Substitutions in a minibinder against a bacterial NADAR domain-containing protein

Target, a bacterial NADAR domain-containing protein: MVKVDGVRSVEALREKVHEGAEPEYLLFYGHTPSKSGRVTASCLSQWWVDPFEADGVEYPTAEHYMMAGKAALFGDHEKAELIRTTPDPKAAKVLGREVAGFDAAIWERHRFDIVVDGNLAKFRAHRDLRRFLLGTGDAVLVEASKKDLVWGTGLAREEKNATKPDYWRGLNLLGFALMEVRDQLRARI

Starting minibinder: QTLLEILFDLIDEFLDDYNSGNPDDYDSPEDNLEFYNFAIKMLRMKEDGASDDELYNEEIRFYG

This is the structural model for those sequences.
């Protein structure tokens, strides 16, 4: 049986599927809390509101952590502070696009680890979120975003090809980052 | 098909989403407008002679 253990890119996933892997897929999109208060896949969203602390700083969402990390990476400390103090993850994302000195090649080298680090802090801080993530087993986590070609697949969950990596238009980096977080939480590192 | 035609096809797709008004759609009108403005910015940069590297840098800036 071909396994997908350790897969962290769409290219590696495609290779395993071509070799005969048939992983389970868990599609997620949106950050709306359930009516019952039960934790659902919406907790996997970067925009899920559940404050957590990292290095003595509190972040409302994983998006705030990522955008402040981008600002710090490029030395834009004024933007990093604005991002940390905005209440809204959309505003954090917009501020992240305004980071001075932005260079795509540098960001590409660091973005995956930054998102992993933020989500490690998030899922360590909240037992019910951690339980949900660990409960996804070995499923490939898929951000079914119609528009996000980096963090999502570019395919909505309703599309017939949503679980066929050969048809993904995006990198699904958030899905793979969460799979890395899941593995590290299991290893108790 | 020219690059300009491809970009207009992308703009039309974003506008169709924006005008759908489907209450079950997670994309707000503001999100659709954001993508429309991004597509227009890319088109203008290309028409103004931006290099492939400059266009890629802006694309990655937008997506994060």
């Amino acid at each position: 049986m071909v396994k997908v253990d350790g897969v962290r890119s769409v290219e590696a996933l495609r290779e395993k599927v071509h070799e005969g892997a048939e992983p389970e897929y868990l599609l997620f999109y949106g950050h709306t809390p359930s009516k019952s208060g039960r934790v659902t896949a919406s907790c996997l969203s970067q925009w899920w509101v559940d404050p957590f602390e990292a290095d003595g700083v509190e972040y409302p969402t994983a998006e705030h952590y990522m955008m402040a990390g981008k600002a710090a990476l490029f030395g834009d400390h004024e933007k990093a502070e604005l991002i940390r103090t905005t209440p809204d993850p959309k505003a954090a994302k917009v501020l992240g696009r305004e980071v001075a000195g932005f260079d795509a090649a540098i960001w590409e080298r660091h973005r995956f680890d930054i998102v992993v680090d933020g989500n490690l802090a998030k899922f360590r801080a909240h037992r019910d979120l951690r339980r949900f993530l660990l409960g996804t087993g070995d499923a490939v986590l898929v951000e079914a975003s119609k528009k996000d070609l980096v963090w999502g697949t570019g395919l909505a969950r309703e599309e017939k090809n949503a679980t066929k990596p050969d048809y993904w238009r995006g990198l699904n980096l958030l899905g793979f980052a969460l799979m890395e977080v899941r593995d590290q939480l299991r290893a108790r590192i | 098909q020219t690059l300009l035609e491809i970009l207009f096809d992308l703009i039309d797709e974003f506008l169709d989403d924006y005008n759908s008004g489907n209450p079950d759609d997670y994309d707000s009108p503001e999100d659709n407008l954001e993508f429309y403005n991004f597509a227009i910015k890319m088109l203008r940069m290309k028409e103004d002679g931006a290099s492939d590297d400059e266009l890629y840098n802006e694309e990655i800036r937008f997506y994060g």

All structures and binding changes described here are computational predictions, not laboratory observations.

Step 1. Q: The starting design is our template, meaning the best design so far. Its Arg61, in helix 3, rests against target Arg97 and Phe102. If we introduce Arg61Trp, should we expect improvement? A: Yes, a large improvement is predicted, and this variant becomes the template. Trp61 touches both residues and hydrogen-bonds to the Arg97 backbone, while binder Asn57 and Ile60 lose contact with Phe102. A broad, neutral ring probably suits an arginine and a phenylalanine better than another positive charge does.

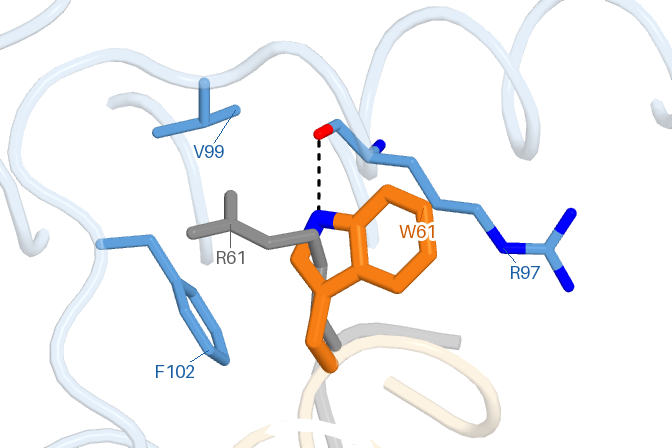
Arg61Trp beside target Arg97, Val99 and Phe102, with the old side chain gray, the new one orange and target residues blue. Throughout, dashed lines are the polar contacts of just the one model drawn; the discussion ignores those that don't recur across predictions.

Step 2. Q: Tyr26, in a binder loop, lies against target Tyr29. True or false: the Tyr26Trp variant is predicted to bind less tightly than the template. A: False; predicted binding is roughly equal, and the template stands. Trp26 only grazes target Tyr29 and Glu158, and binder Asp17 loses its salt bridge to target Lys146. The larger ring apparently finds no extra surface to use.

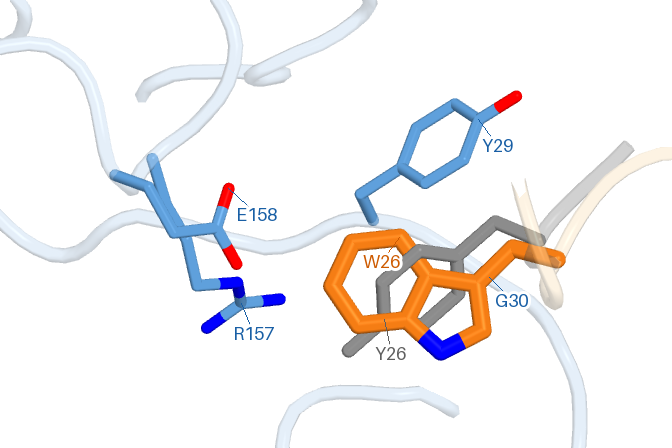
Tyr26Trp with target Tyr29, Gly30, Arg157 and Glu158.

Step 3. Q: Binder Asn57, in helix 3, touches target Ala104. Hypothetically, would Asn57Gln make binding worse or better? A: Better, by prediction, so Gln57 joins the template. It hydrogen-bonds to the Ala104 backbone, recovering a bond that Asn57 lost in step 1. The extra methylene plausibly gives the amide the reach it now needs.

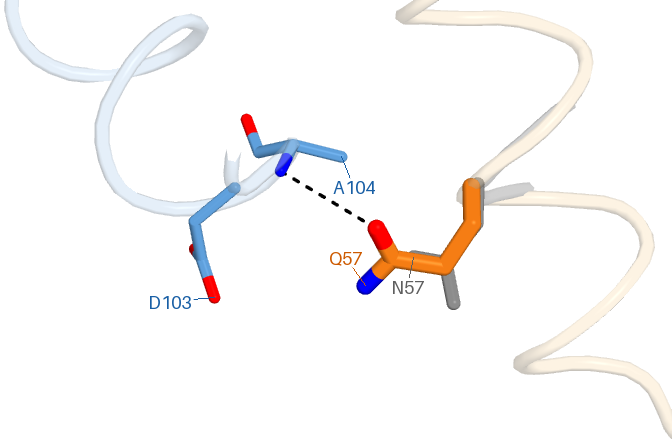
Asn57Gln beside target Asp103 and Ala104.

Step 4. Q: Binder Asn32, in helix 2, hydrogen-bonds to target Lys147. Is the Asn32Gln variant worse at binding than the template? A: No, it is computed to be equivalent, and Asn32 stays. Gln32 has no lasting target contact, and helix 1 trades some contacts for others, bringing binder Leu7 and Leu10 against target Leu149. Either the hydrogen bond is worth little or the repacking offsets its loss.

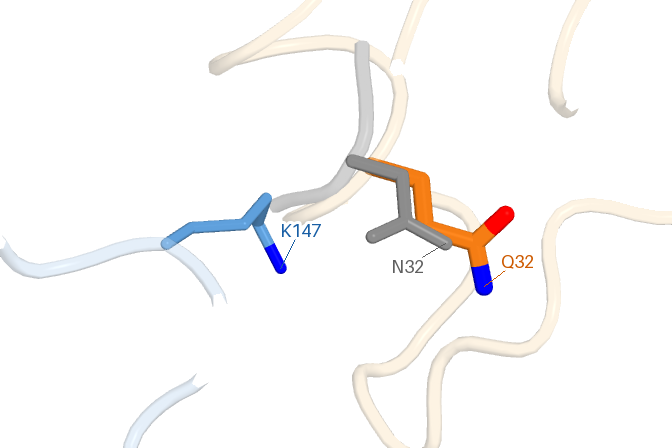
Asn32Gln with target Lys147.

Step 5. Q: Binder Asp31, in helix 2, forms a salt bridge with target Lys90. Would Asp31Arg bind any differently from the template? A: Yes, far more weakly in the prediction, so it is discarded. Arg31 sits near the positive charge of target Lys93, and binder Glu34 also loses its bridge to Lys90. Trading attraction for repulsion beside these lysines is the likely cause.

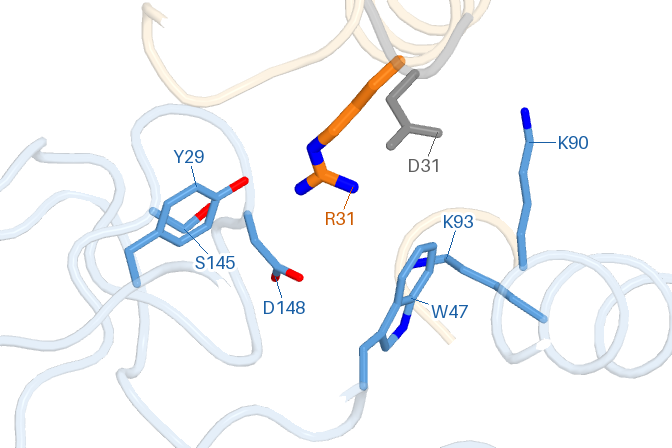
Asp31Arg among target residues including Lys90, Lys93 and Asp148.

Step 6. Q: Binder Glu13, in helix 1, pairs with the charges of target Lys146 and Arg169. Would Glu13Arg count as an affinity-maturing substitution? A: No, it erodes predicted affinity, and the template keeps Glu13. Arg13 finds a salt bridge to target Glu159 but lies close to Arg169. That repulsion and the lost pairings seem to outweigh the gain, even with binder Asp9 now bridging to Arg169.

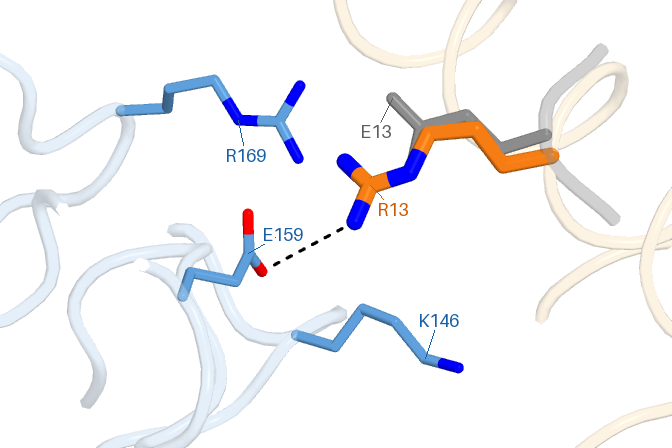
Glu13Arg with target Lys146, Glu159 and Arg169.

Step 7. Q: Binder Tyr56, in helix 3, contacts target Ala104, Ala105 and Glu108, hydrogen-bonding to the glutamate. If we introduce Tyr56Phe, should we expect improvement? A: No, expect no meaningful change; the template is retained. Phe56 touches all three residues but lacks the hydroxyl for the hydrogen bond. That bond appears to add little, as is common where water can compete for the same partners.

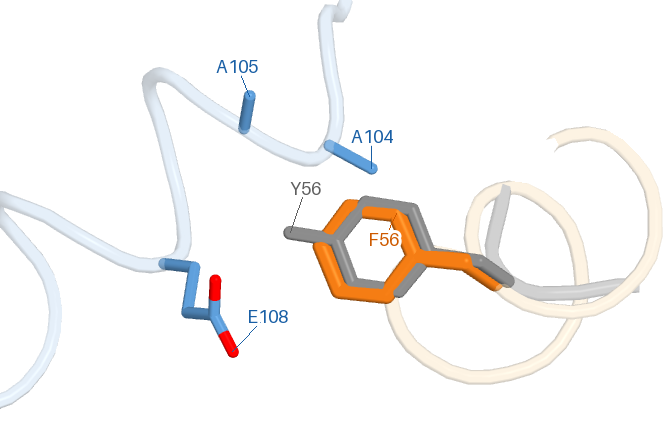
Tyr56Phe beside target Ala104, Ala105 and Glu108.

Step 8. Q: Return to binder Asn32 and its hydrogen bond to target Lys147. True or false: the Asn32Asp variant binds less tightly than the template. A: True, it is predicted to bind less tightly and is dropped. Asp32 forms a salt bridge with Lys147, so the contacts alone do not explain the decline. Binder Asp24 and Asp27 already pair with that lysine, and another carboxylate may cost more in repulsion and lost hydration than it returns. Neutral Gln32 would escape that cost.

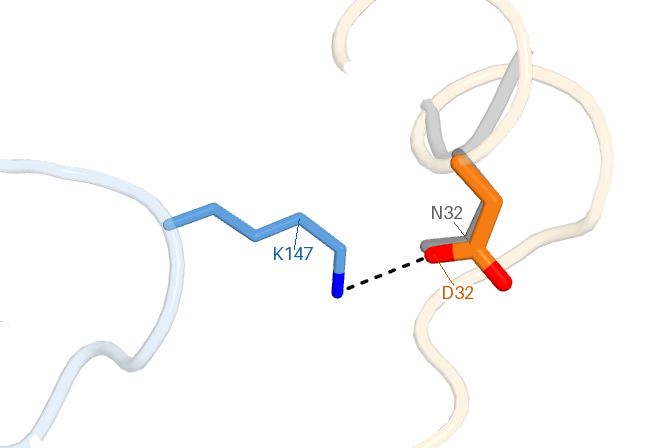
Asn32Asp with target Lys147.

Step 9. Q: Binder Ile6, in helix 1, rests on target Leu149 and Arg169. Hypothetically, would Ile6Leu make binding worse or better? A: Much worse, as modelled, so Ile6 remains. Leu6 keeps both partners, but binder Asp24 and Tyr36 lose contact with target Lys147, and binder Glu13 approaches the like-charged target Glu159. Moving the side chain's branch point may shift how the helix sits, although the size of the penalty is hard to explain.

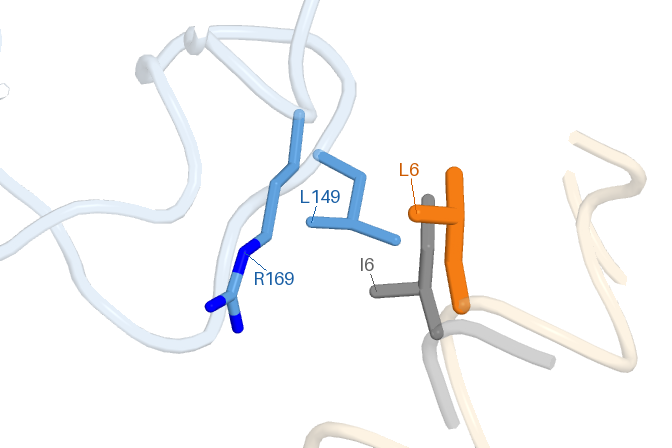
Ile6Leu beside target Leu149 and Arg169.

Step 10. Q: In the current template, Tyr26 touches target Ala156 and Glu158, hydrogen-bonding to the latter. Is the Tyr26Gln variant worse at binding? A: No, it is predicted to be better and becomes the template. Gln26 lies against target Tyr29 and hydrogen-bonds to the backbones of target Ala144 and Lys146. A slim, flexible amide seems to reach groups that neither tyrosine nor tryptophan engages. Helix 1 also repacks, but the same shifts brought no net gain in step 4, which points toward the new hydrogen bonds.

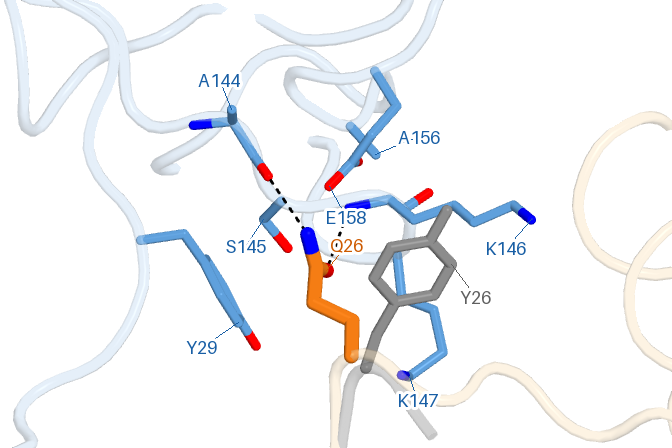
Tyr26Gln among target residues including Tyr29, Ala144, Lys146, Ala156 and Glu158.

Step 11. Q: Binder Trp61 touches target Arg97 and Phe102 and bonds to the Arg97 backbone. Would Trp61Arg leave the design binding any differently? A: Yes, it is expected to bind far more weakly, and Trp61 is kept. Arg61 preserves the backbone bond and the Phe102 contact but loses the packing against Arg97, while binder Leu7 and Leu10 leave target Leu149. Together with step 1, this suggests that tryptophan's advantage lies in its large, uncharged ring more than in the hydrogen bond.

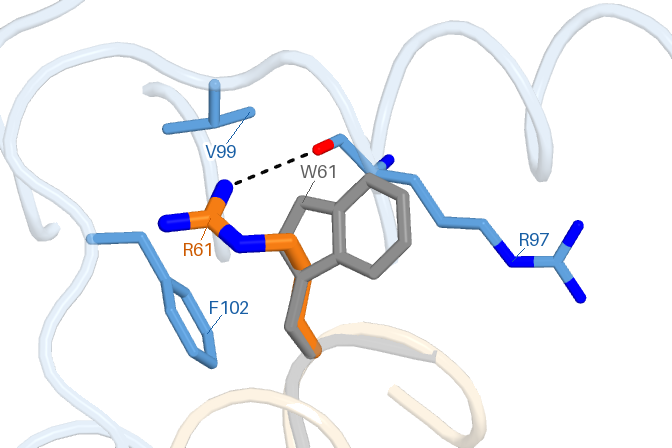
Trp61Arg with target Arg97, Val99 and Phe102.

Step 12. Q: Binder Leu3, early in helix 1, only brushes target Leu149 and Arg169. Would Leu3Phe be considered affinity-maturing? A: No, it sharply erodes computed affinity and is rejected. Phe3 settles against Leu149, but binder Leu7 loses that contact, and binder Leu10 and Phe14 lose target Lys147. The bulkier ring probably gains its place by disturbing the packing further along the helix.

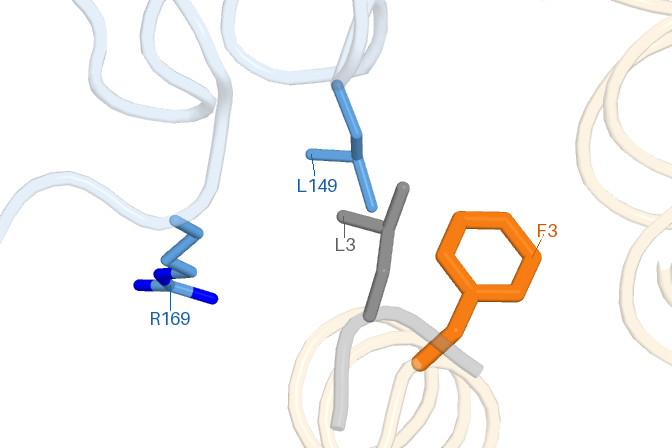
Leu3Phe beside target Leu149 and Arg169.

Step 13. Q: Binder Phe14, also in helix 1, leans on target Lys147. If we introduce Phe14His, should we expect improvement? A: No, expect a decline; Phe14 stays in the template. His14 makes no stable target contact, and binder Leu7 and Leu10 come away from target Leu149. The smaller, more polar ring is presumably a poorer cover for the hydrocarbon stem of Lys147.

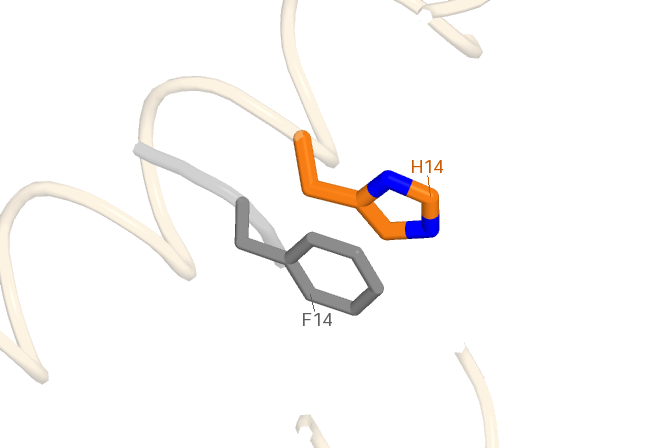
Phe14His, with the old binder laid onto the new pose and no target residue close enough to draw.

Step 14. Q: Asp24, in a binder loop, forms a salt bridge with target Lys147. True or false: the Asp24Ser variant binds less tightly than the template. A: False; modelled binding is roughly equal, and the template is unchanged. Ser24 gives up the bridge and only skims target Lys146. The pairing may be dispensable because binder Asp27 still supplies Lys147 with an opposite charge.

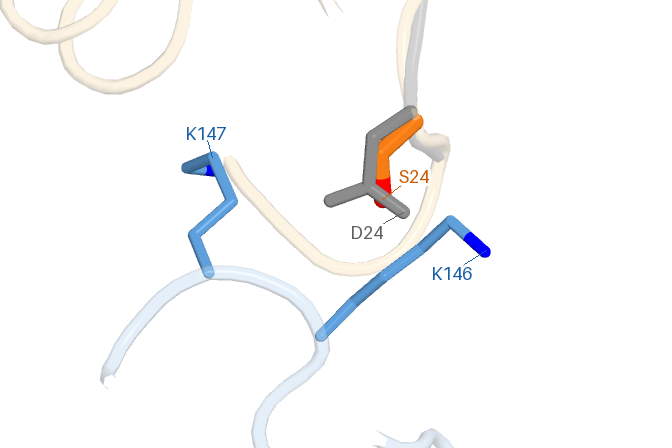
Asp24Ser with target Lys146 and Lys147.

Step 15. Q: Binder Asn19, in helix 1, has no persistent contact with the target. Hypothetically, would Asn19Glu make binding worse or better? A: Neither, according to the prediction, so Asn19 stays. Glu19 does not engage the target either, and its charge is probably too distant to matter.

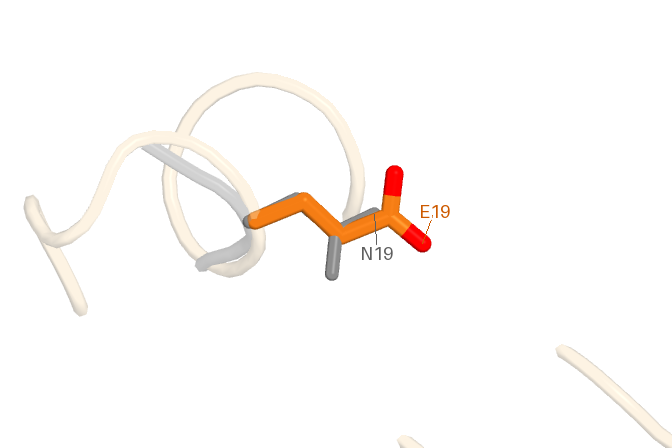
Asn19Glu, with no target residue close enough to draw.

The best design overall is Tyr26Gln+Asn57Gln+Arg61Trp, which has a confidently modelled interface and is predicted to bind far better than the start.

Its sequence: QTLLEILFDLIDEFLDDYNSGNPDDQDSPEDNLEFYNFAIKMLRMKEDGASDDELYQEEIWFYG

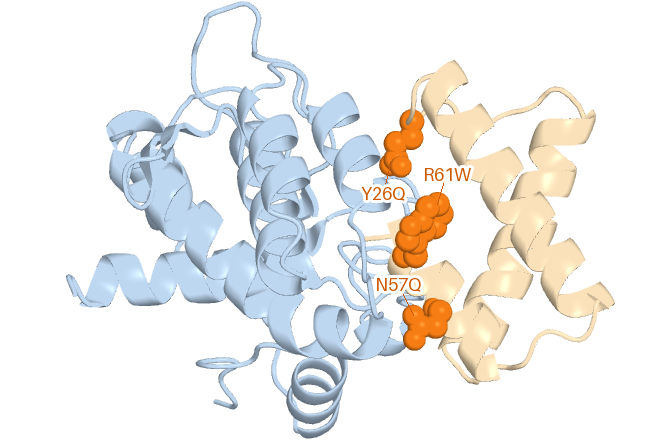
The whole final complex, with the target pale blue, the binder pale orange and the side chains of Tyr26Gln+Asn57Gln+Arg61Trp as orange spheres.

What, then, does this target want from a binder? In helix 3, the predictions strongly favor a large aromatic residue, Trp61, against target Arg97 and Phe102. They also favor Gln57 reaching the backbone of target Ala104, and accept tyrosine or phenylalanine at binder position 56. At loop position 26, they prefer a flexible amide that bonds to the backbone of target Ala144 and Lys146. Binder Phe35, Phe62 and Tyr63 contribute contacts too, though no substitution tests them.

In helix 1, the predictions favor keeping the hydrophobic shapes of Leu3, Ile6 and Phe14, on the face turned toward target Lys147, Leu149 and Arg169. They favor acids at binder positions 13 and 31, opposite target Arg169 and Lys90, and a neutral amide at 32, while the substitutions tried at 19 and 24 matter little. They disfavor arginine at binder positions 13, 31 and 61, an extra acid at 32, and added bulk, altered branching or greater polarity at positions 3, 6 and 14, respectively.